The target was an ATP-cone domain-containing protein from Methanobacterium, with this sequence: MTDVIKRNGKKEPFSEQKVKNSVESAVKDAGYRTHAKKRLIDKTLKDLNQAVQGKEEISSAKIRNIVINELEQEWDGDQVPVARAWLNYELKHGIIYQE

The starting minibinder had 80 residues: MNKSKQSVERVKELAKILPPAEIVKKLAKDFEKSPSEETAFYLGRALMYIQAEFGDKGSDEFFKAMREALALIKKVLLGQ

The site lay mostly along two helical stretches of the target. One, from Ala61 to Gln73, was largely polar, while the other, from Ala83 to Lys92, offered Leu87 and Leu91 for hydrophobic contact. Loop residues such as Arg7, Val80 and Tyr97 completed the surface. The binder faced it mainly with its third and fourth helices.

All the structures here were computed, and each substitution's effect was inferred from the predicted interface rather than measured. Each design was built on and compared with the reference, the best design so far, which at first was the starting sequence.

## Design 1: Leu77Thr

The predicted outcome of Leu77Thr was a loss of binding. Leu77, in the binder's fourth helix, had brushed the target's Asn88 and Leu91, whereas threonine made no lasting contact. The shorter, more polar side chain probably could not reach them, and leucine stayed.

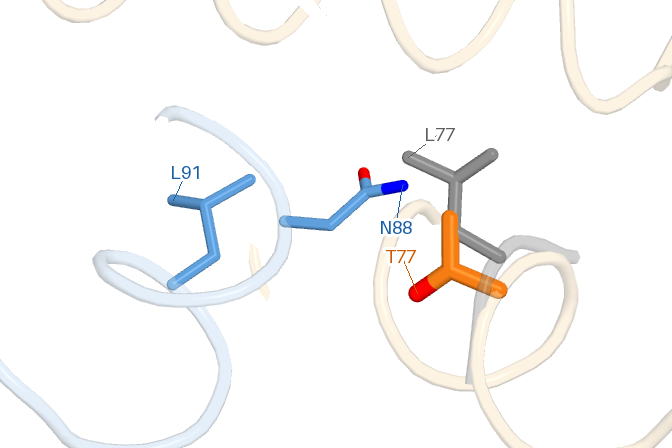
Leu77Thr is shown with the old side chain in gray, the new one in orange, and the target's Asn88 and Leu91 in blue. The close-ups each come from a single predicted structure, whose polar contacts are dashed; the discussion ignores those that don't recur across predictions.

## Design 2: Arg45Leu

Next came Arg45Leu, and modelled binding declined. From the third helix, Arg45 had hydrogen-bonded to the target's Asn65, rested against Ile68 and formed a salt bridge with Glu72. Leucine can supply neither polar interaction, which may be why this design could not be placed reliably on the target.

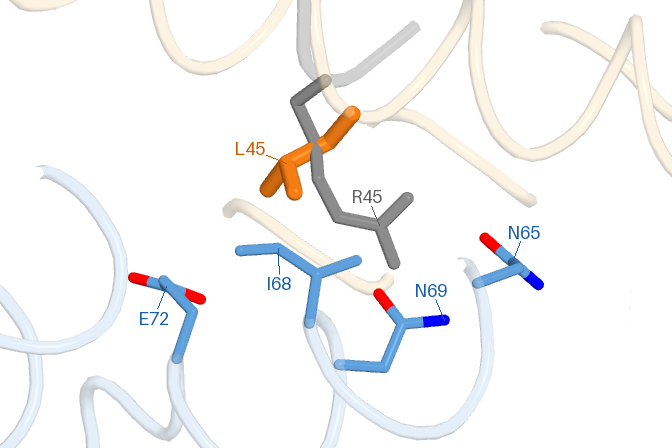
Arg45Leu is shown with the target's Asn65, Ile68, Asn69 and Glu72.

## Design 3: Tyr49Ile and Ile73Leu

The design with Tyr49Ile and Ile73Leu was predicted to bind less strongly. In the reference, Tyr49 on the third helix grazed the target's Asn65, and Ile73 on the fourth lay against the target's Leu91. The new binding position was uncertain, so the contacts did not reveal which substitution mattered. Neither was kept.

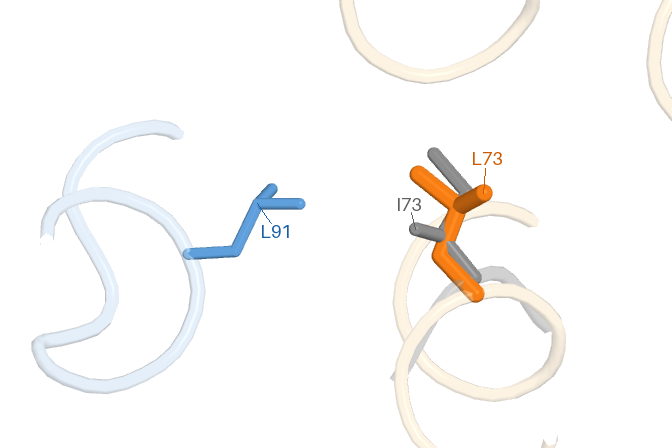
Ile73Leu is shown beside the target's Leu91.

## Design 4: Phe41Asp and Arg45Phe

For Phe41Asp with Arg45Phe, the prediction was a large loss of affinity, with no dependable arrangement of the complex. Phe41, on the third helix, had nestled against the target's Val80, Arg84 and Leu87. Aspartate would bring charge to that mostly hydrophobic patch, while phenylalanine at binder position 45 could not pair with the target's Glu72. Either might have been costly.

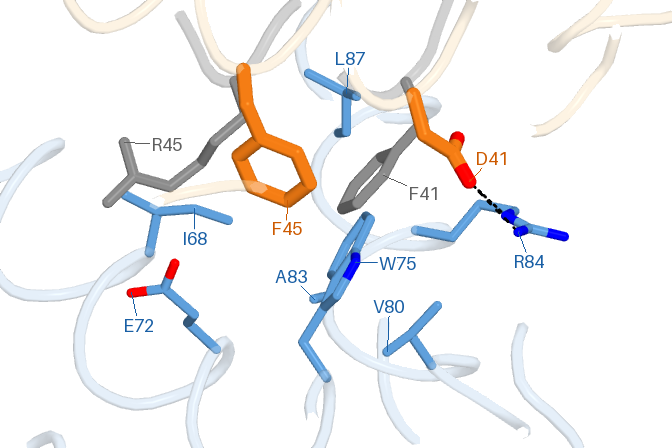
Phe41Asp and Arg45Phe are shown with target residues including Ile68, Glu72, Val80, Arg84 and Leu87.

## Design 5: Phe41Leu and Arg45Thr

The computed outcome of Phe41Leu with Arg45Thr was a large loss of binding, again without a trustworthy placement. Leucine kept binder position 41 hydrophobic but lacked the broad ring, and threonine had neither arginine's reach nor its charge. Their effects could not be separated, and the reference stood.

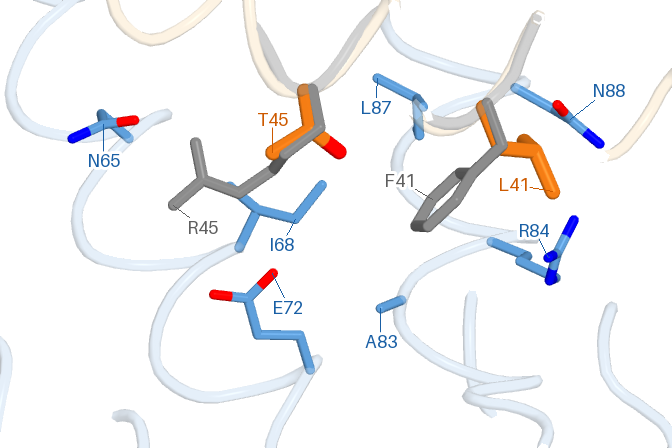
Phe41Leu and Arg45Thr are laid onto the earlier pose, near target residues including Asn65, Glu72, Arg84 and Leu87.

## Design 6: Met48Val

The binder then received Met48Val, and predicted binding improved. Methionine had stretched from the third helix to the target's Arg64, Ile68, Trp86 and Leu87, whereas valine sat against Arg64 and Asn65. Elsewhere, the binder's Arg45 gained a hydrogen bond to the target's Asn69, and the binder's Leu77 met the target's Lys92. A compact side chain may have let the helices settle more snugly. This design became the reference.

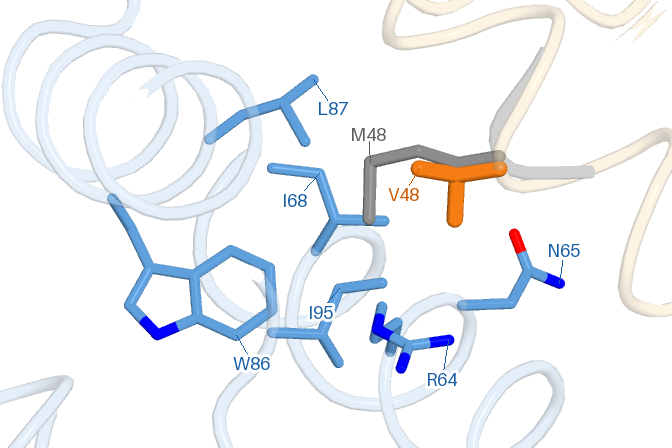
Met48Val is shown with target residues including Arg64, Asn65, Ile68, Trp86 and Leu87.

## Design 7: Phe41Tyr and Ile73Arg

The design carrying Phe41Tyr and Ile73Arg was predicted to bind far less strongly, and its position was unresolved. Tyrosine added a hydroxyl to the ring that had faced the target's Val80 and Leu87, and arginine put a charge where isoleucine had met the target's Leu91. Either hydrophobic contact could have suffered.

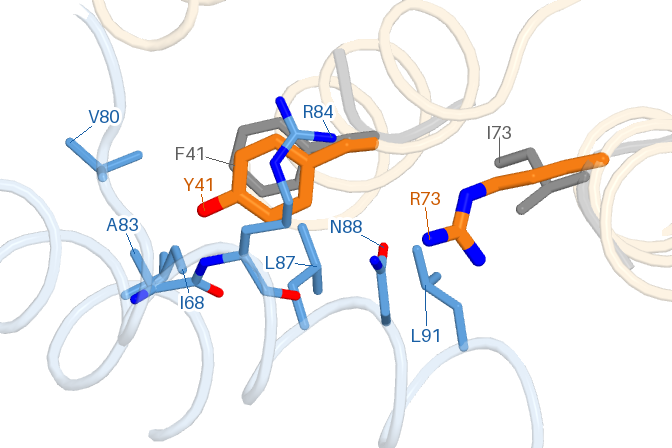
Phe41Tyr and Ile73Arg are laid onto the earlier pose, near target residues including Val80, Arg84, Leu87 and Leu91.

## Design 8: Ala40Val and Leu77Phe

For Ala40Val with Leu77Phe, the prediction was no real change in affinity. Position 40, in the binder's third helix, only skimmed the target's Leu91 with either side chain. Phe77 touched the target's Leu91 and Lys92 as leucine had, while the binder's Leu78 lost contact with Lys92. The extra bulk seemed to bring no net benefit and was not carried forward.

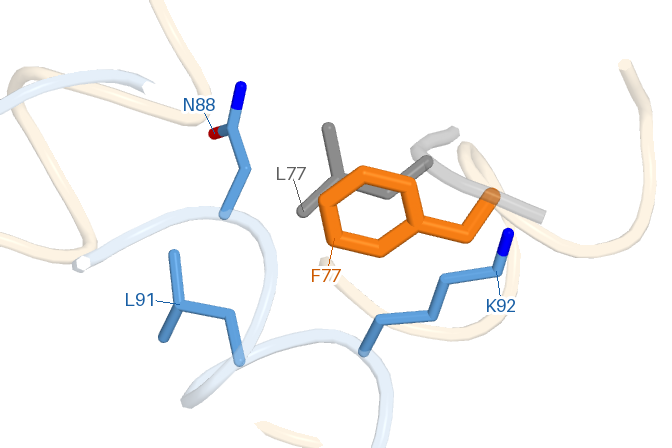
Leu77Phe is shown with the target's Asn88, Leu91 and Lys92.

## Design 9: Lys5Ile and Val48Glu

The modelled outcome of Lys5Ile with Val48Glu was a large loss of binding. In the first helix, isoleucine gave up lysine's contact with the target's Glu72. Glu48 hydrogen-bonded to the target's Asn65, but the binder's Arg45 lost its own bond to that residue, and the binder's Asp56 lost a salt bridge with the target's Lys62. New hydrogen bonds, then, did not guarantee a better interface.

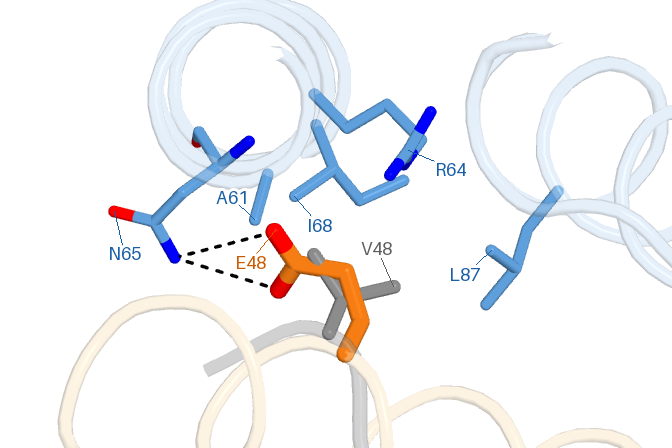
Val48Glu is shown with the target's Ala61, Arg64, Asn65, Ile68 and Leu87.

## Design 10: Ile73Lys

Ile73Lys was introduced alone, and expected binding declined sharply. No reliable complex emerged, but isoleucine's former contact with the target's Leu91 suggested that this spot needed a hydrophobic side chain. By analogy, arginine here could have contributed to the loss in design 7.

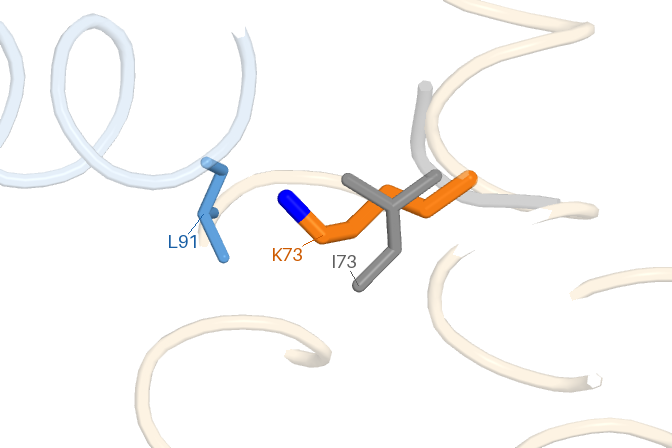
Ile73Lys is laid onto the earlier pose beside the target's Leu91.

## Design 11: Ala52Thr and Leu78Lys

The design with Ala52Thr and Leu78Lys was predicted to bind less strongly. On the third helix, Ala52 had fitted against the target's Lys62 and Asn65, while threonine instead hydrogen-bonded to the backbone of Ala61. On the fourth, Lys78 still touched the target's Lys92, bringing like charges together. The binder's Glu38 and Asp56 also lost their salt bridges with the target's Arg84 and Lys62, respectively. Crowding, repulsion or both may have been responsible.

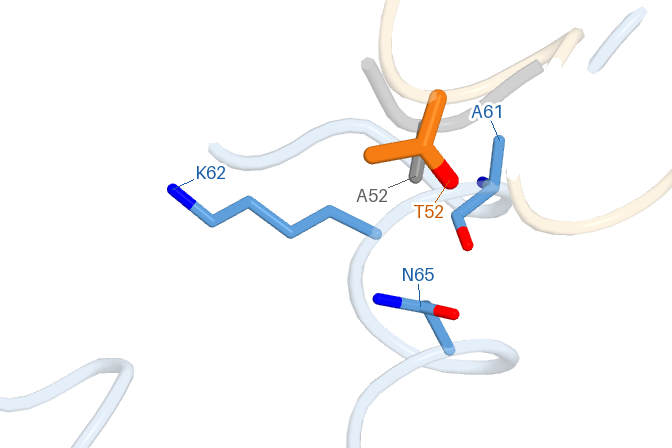
Ala52Thr is shown with the target's Ala61, Lys62 and Asn65.

## Design 12: Val48Gln

For Val48Gln, the prediction was a large loss of affinity. Glutamine leaned on the target's Ile68 instead of Arg64 and Asn65. The salt bridges from the binder's Glu38 and Asp56 disappeared, and its Gln51 left the target's Ala61. The longer side chain probably disturbed the seating of the third helix.

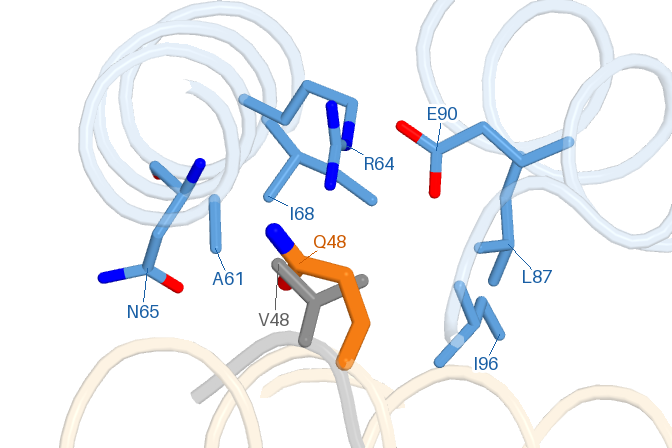
Val48Gln is shown with target residues including Ala61, Arg64, Asn65 and Ile68.

## Design 13: Arg45Gln

The computed outcome of Arg45Gln was a large loss of binding, with the binder's placement left in doubt. The reference arginine hydrogen-bonded to the target's Asn65 and Asn69 and paired with Glu72. Glutamine can form hydrogen bonds but is shorter and neutral, so polarity alone was apparently not enough.

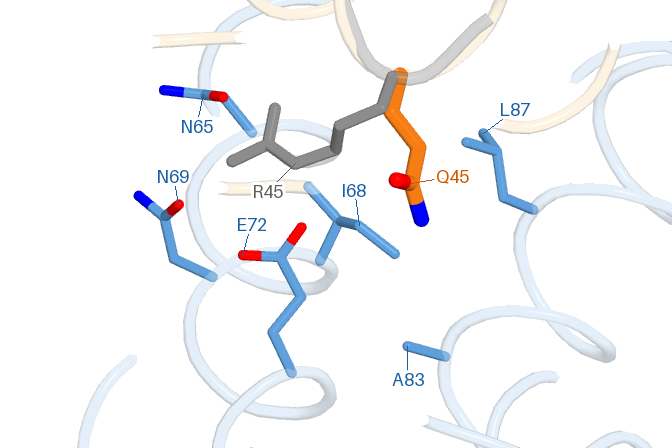
Arg45Gln is laid onto the earlier pose, near target residues including Asn65, Ile68, Asn69 and Glu72.

## Design 14: Gln51Asp

With Gln51Asp, modelled binding improved greatly. Glutamine, on the third helix, had simply rested against the target's Ala61. Aspartate kept that contact, formed salt bridges with the target's Arg7 and Arg64, and hydrogen-bonded to Arg7 through its own backbone. The binder's Asp56 also paired with that arginine. Negative charge appeared to suit this basic patch, and the design, carrying Val48 and Asp51, became the reference.

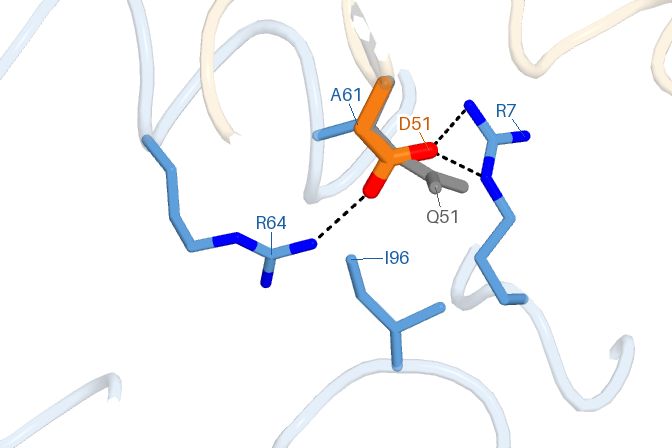
Gln51Asp is shown with the target's Arg7, Ala61, Arg64 and Ile96.

## Design 15: Asp56Val

The Asp56Val design was predicted to bind less strongly. From a binder loop, aspartate had formed salt bridges with the target's Arg7 and Lys62. Valine only brushed Arg7, and the binder's Asp51 lost its backbone hydrogen bond to that residue. The missing charge was the likely cause, and Asp56 stayed.

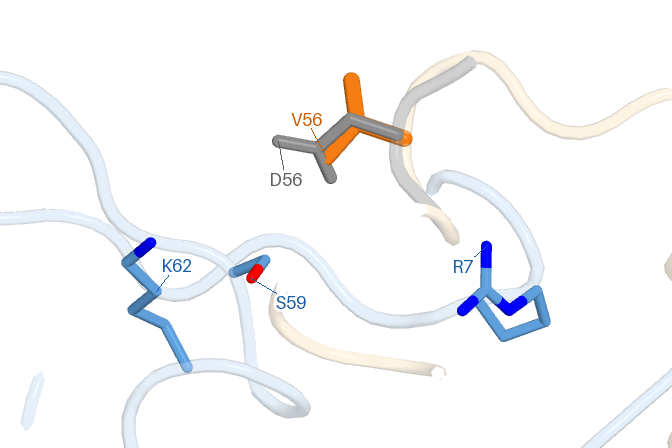
Asp56Val is shown with the target's Arg7, Ser59 and Lys62.

## Design 16: Lys5Gln and Val48Thr

For Lys5Gln with Val48Thr, the prediction was a gain of affinity. Gln5, like lysine, touched the target's Glu72 and hydrogen-bonded to Gln73. Thr48, similar in size to valine, stayed against the target's Arg64 and Asn65, and its backbone gained a hydrogen bond to Tyr97. The binder's Asn2 also gained one to the backbone of the target's Glu72. Neither substitution could be credited alone, and both were kept.

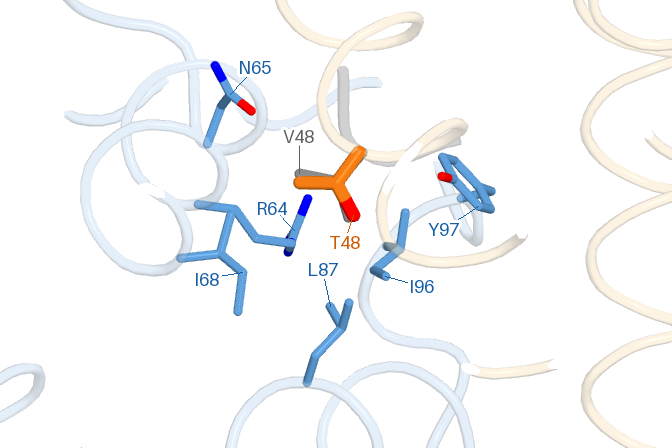
Val48Thr is shown with target residues including Arg64, Asn65 and Tyr97.

## What the target favored

Design 16 was the best overall and ranked far above the start, from which it differed by Lys5Gln, Met48Thr and Gln51Asp: MNKSQQSVERVKELAKILPPAEIVKKLAKDFEKSPSEETAFYLGRALTYIDAEFGDKGSDEFFKAMREALALIKKVLLGQ

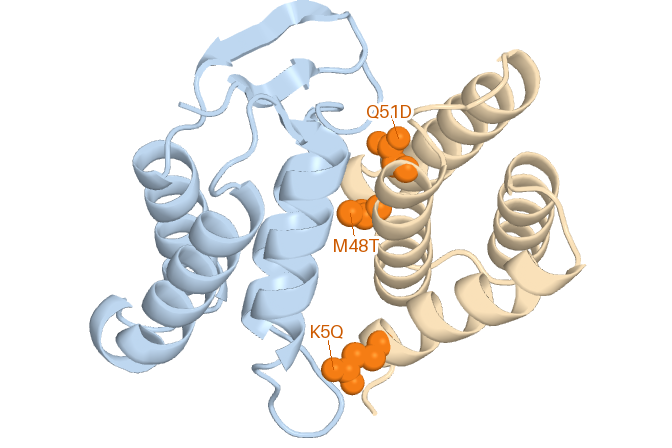
The final complex shows the target in pale blue and the binder in pale orange, with side chains that differ from the start as orange spheres.

The predictions favored a binder anchored by its third helix. Arg45 supplied a long, positive side chain for the target's Asn65 and Glu72, and Phe41 covered the patch around the target's Val80 and Leu87, although it was never changed alone. Binder position 48 did best with compact valine or threonine, and aspartates at binder positions 51 and 56 complemented the target's Arg7 and Lys62. On the fourth helix, hydrophobic residues at 73 and 77 suited the surface around the target's Leu91.

The predictions argued against replacing the binder's Arg45, putting a long side chain at 48, removing the charge at 56, placing a positive charge at 73, or shortening 77 to a small polar residue.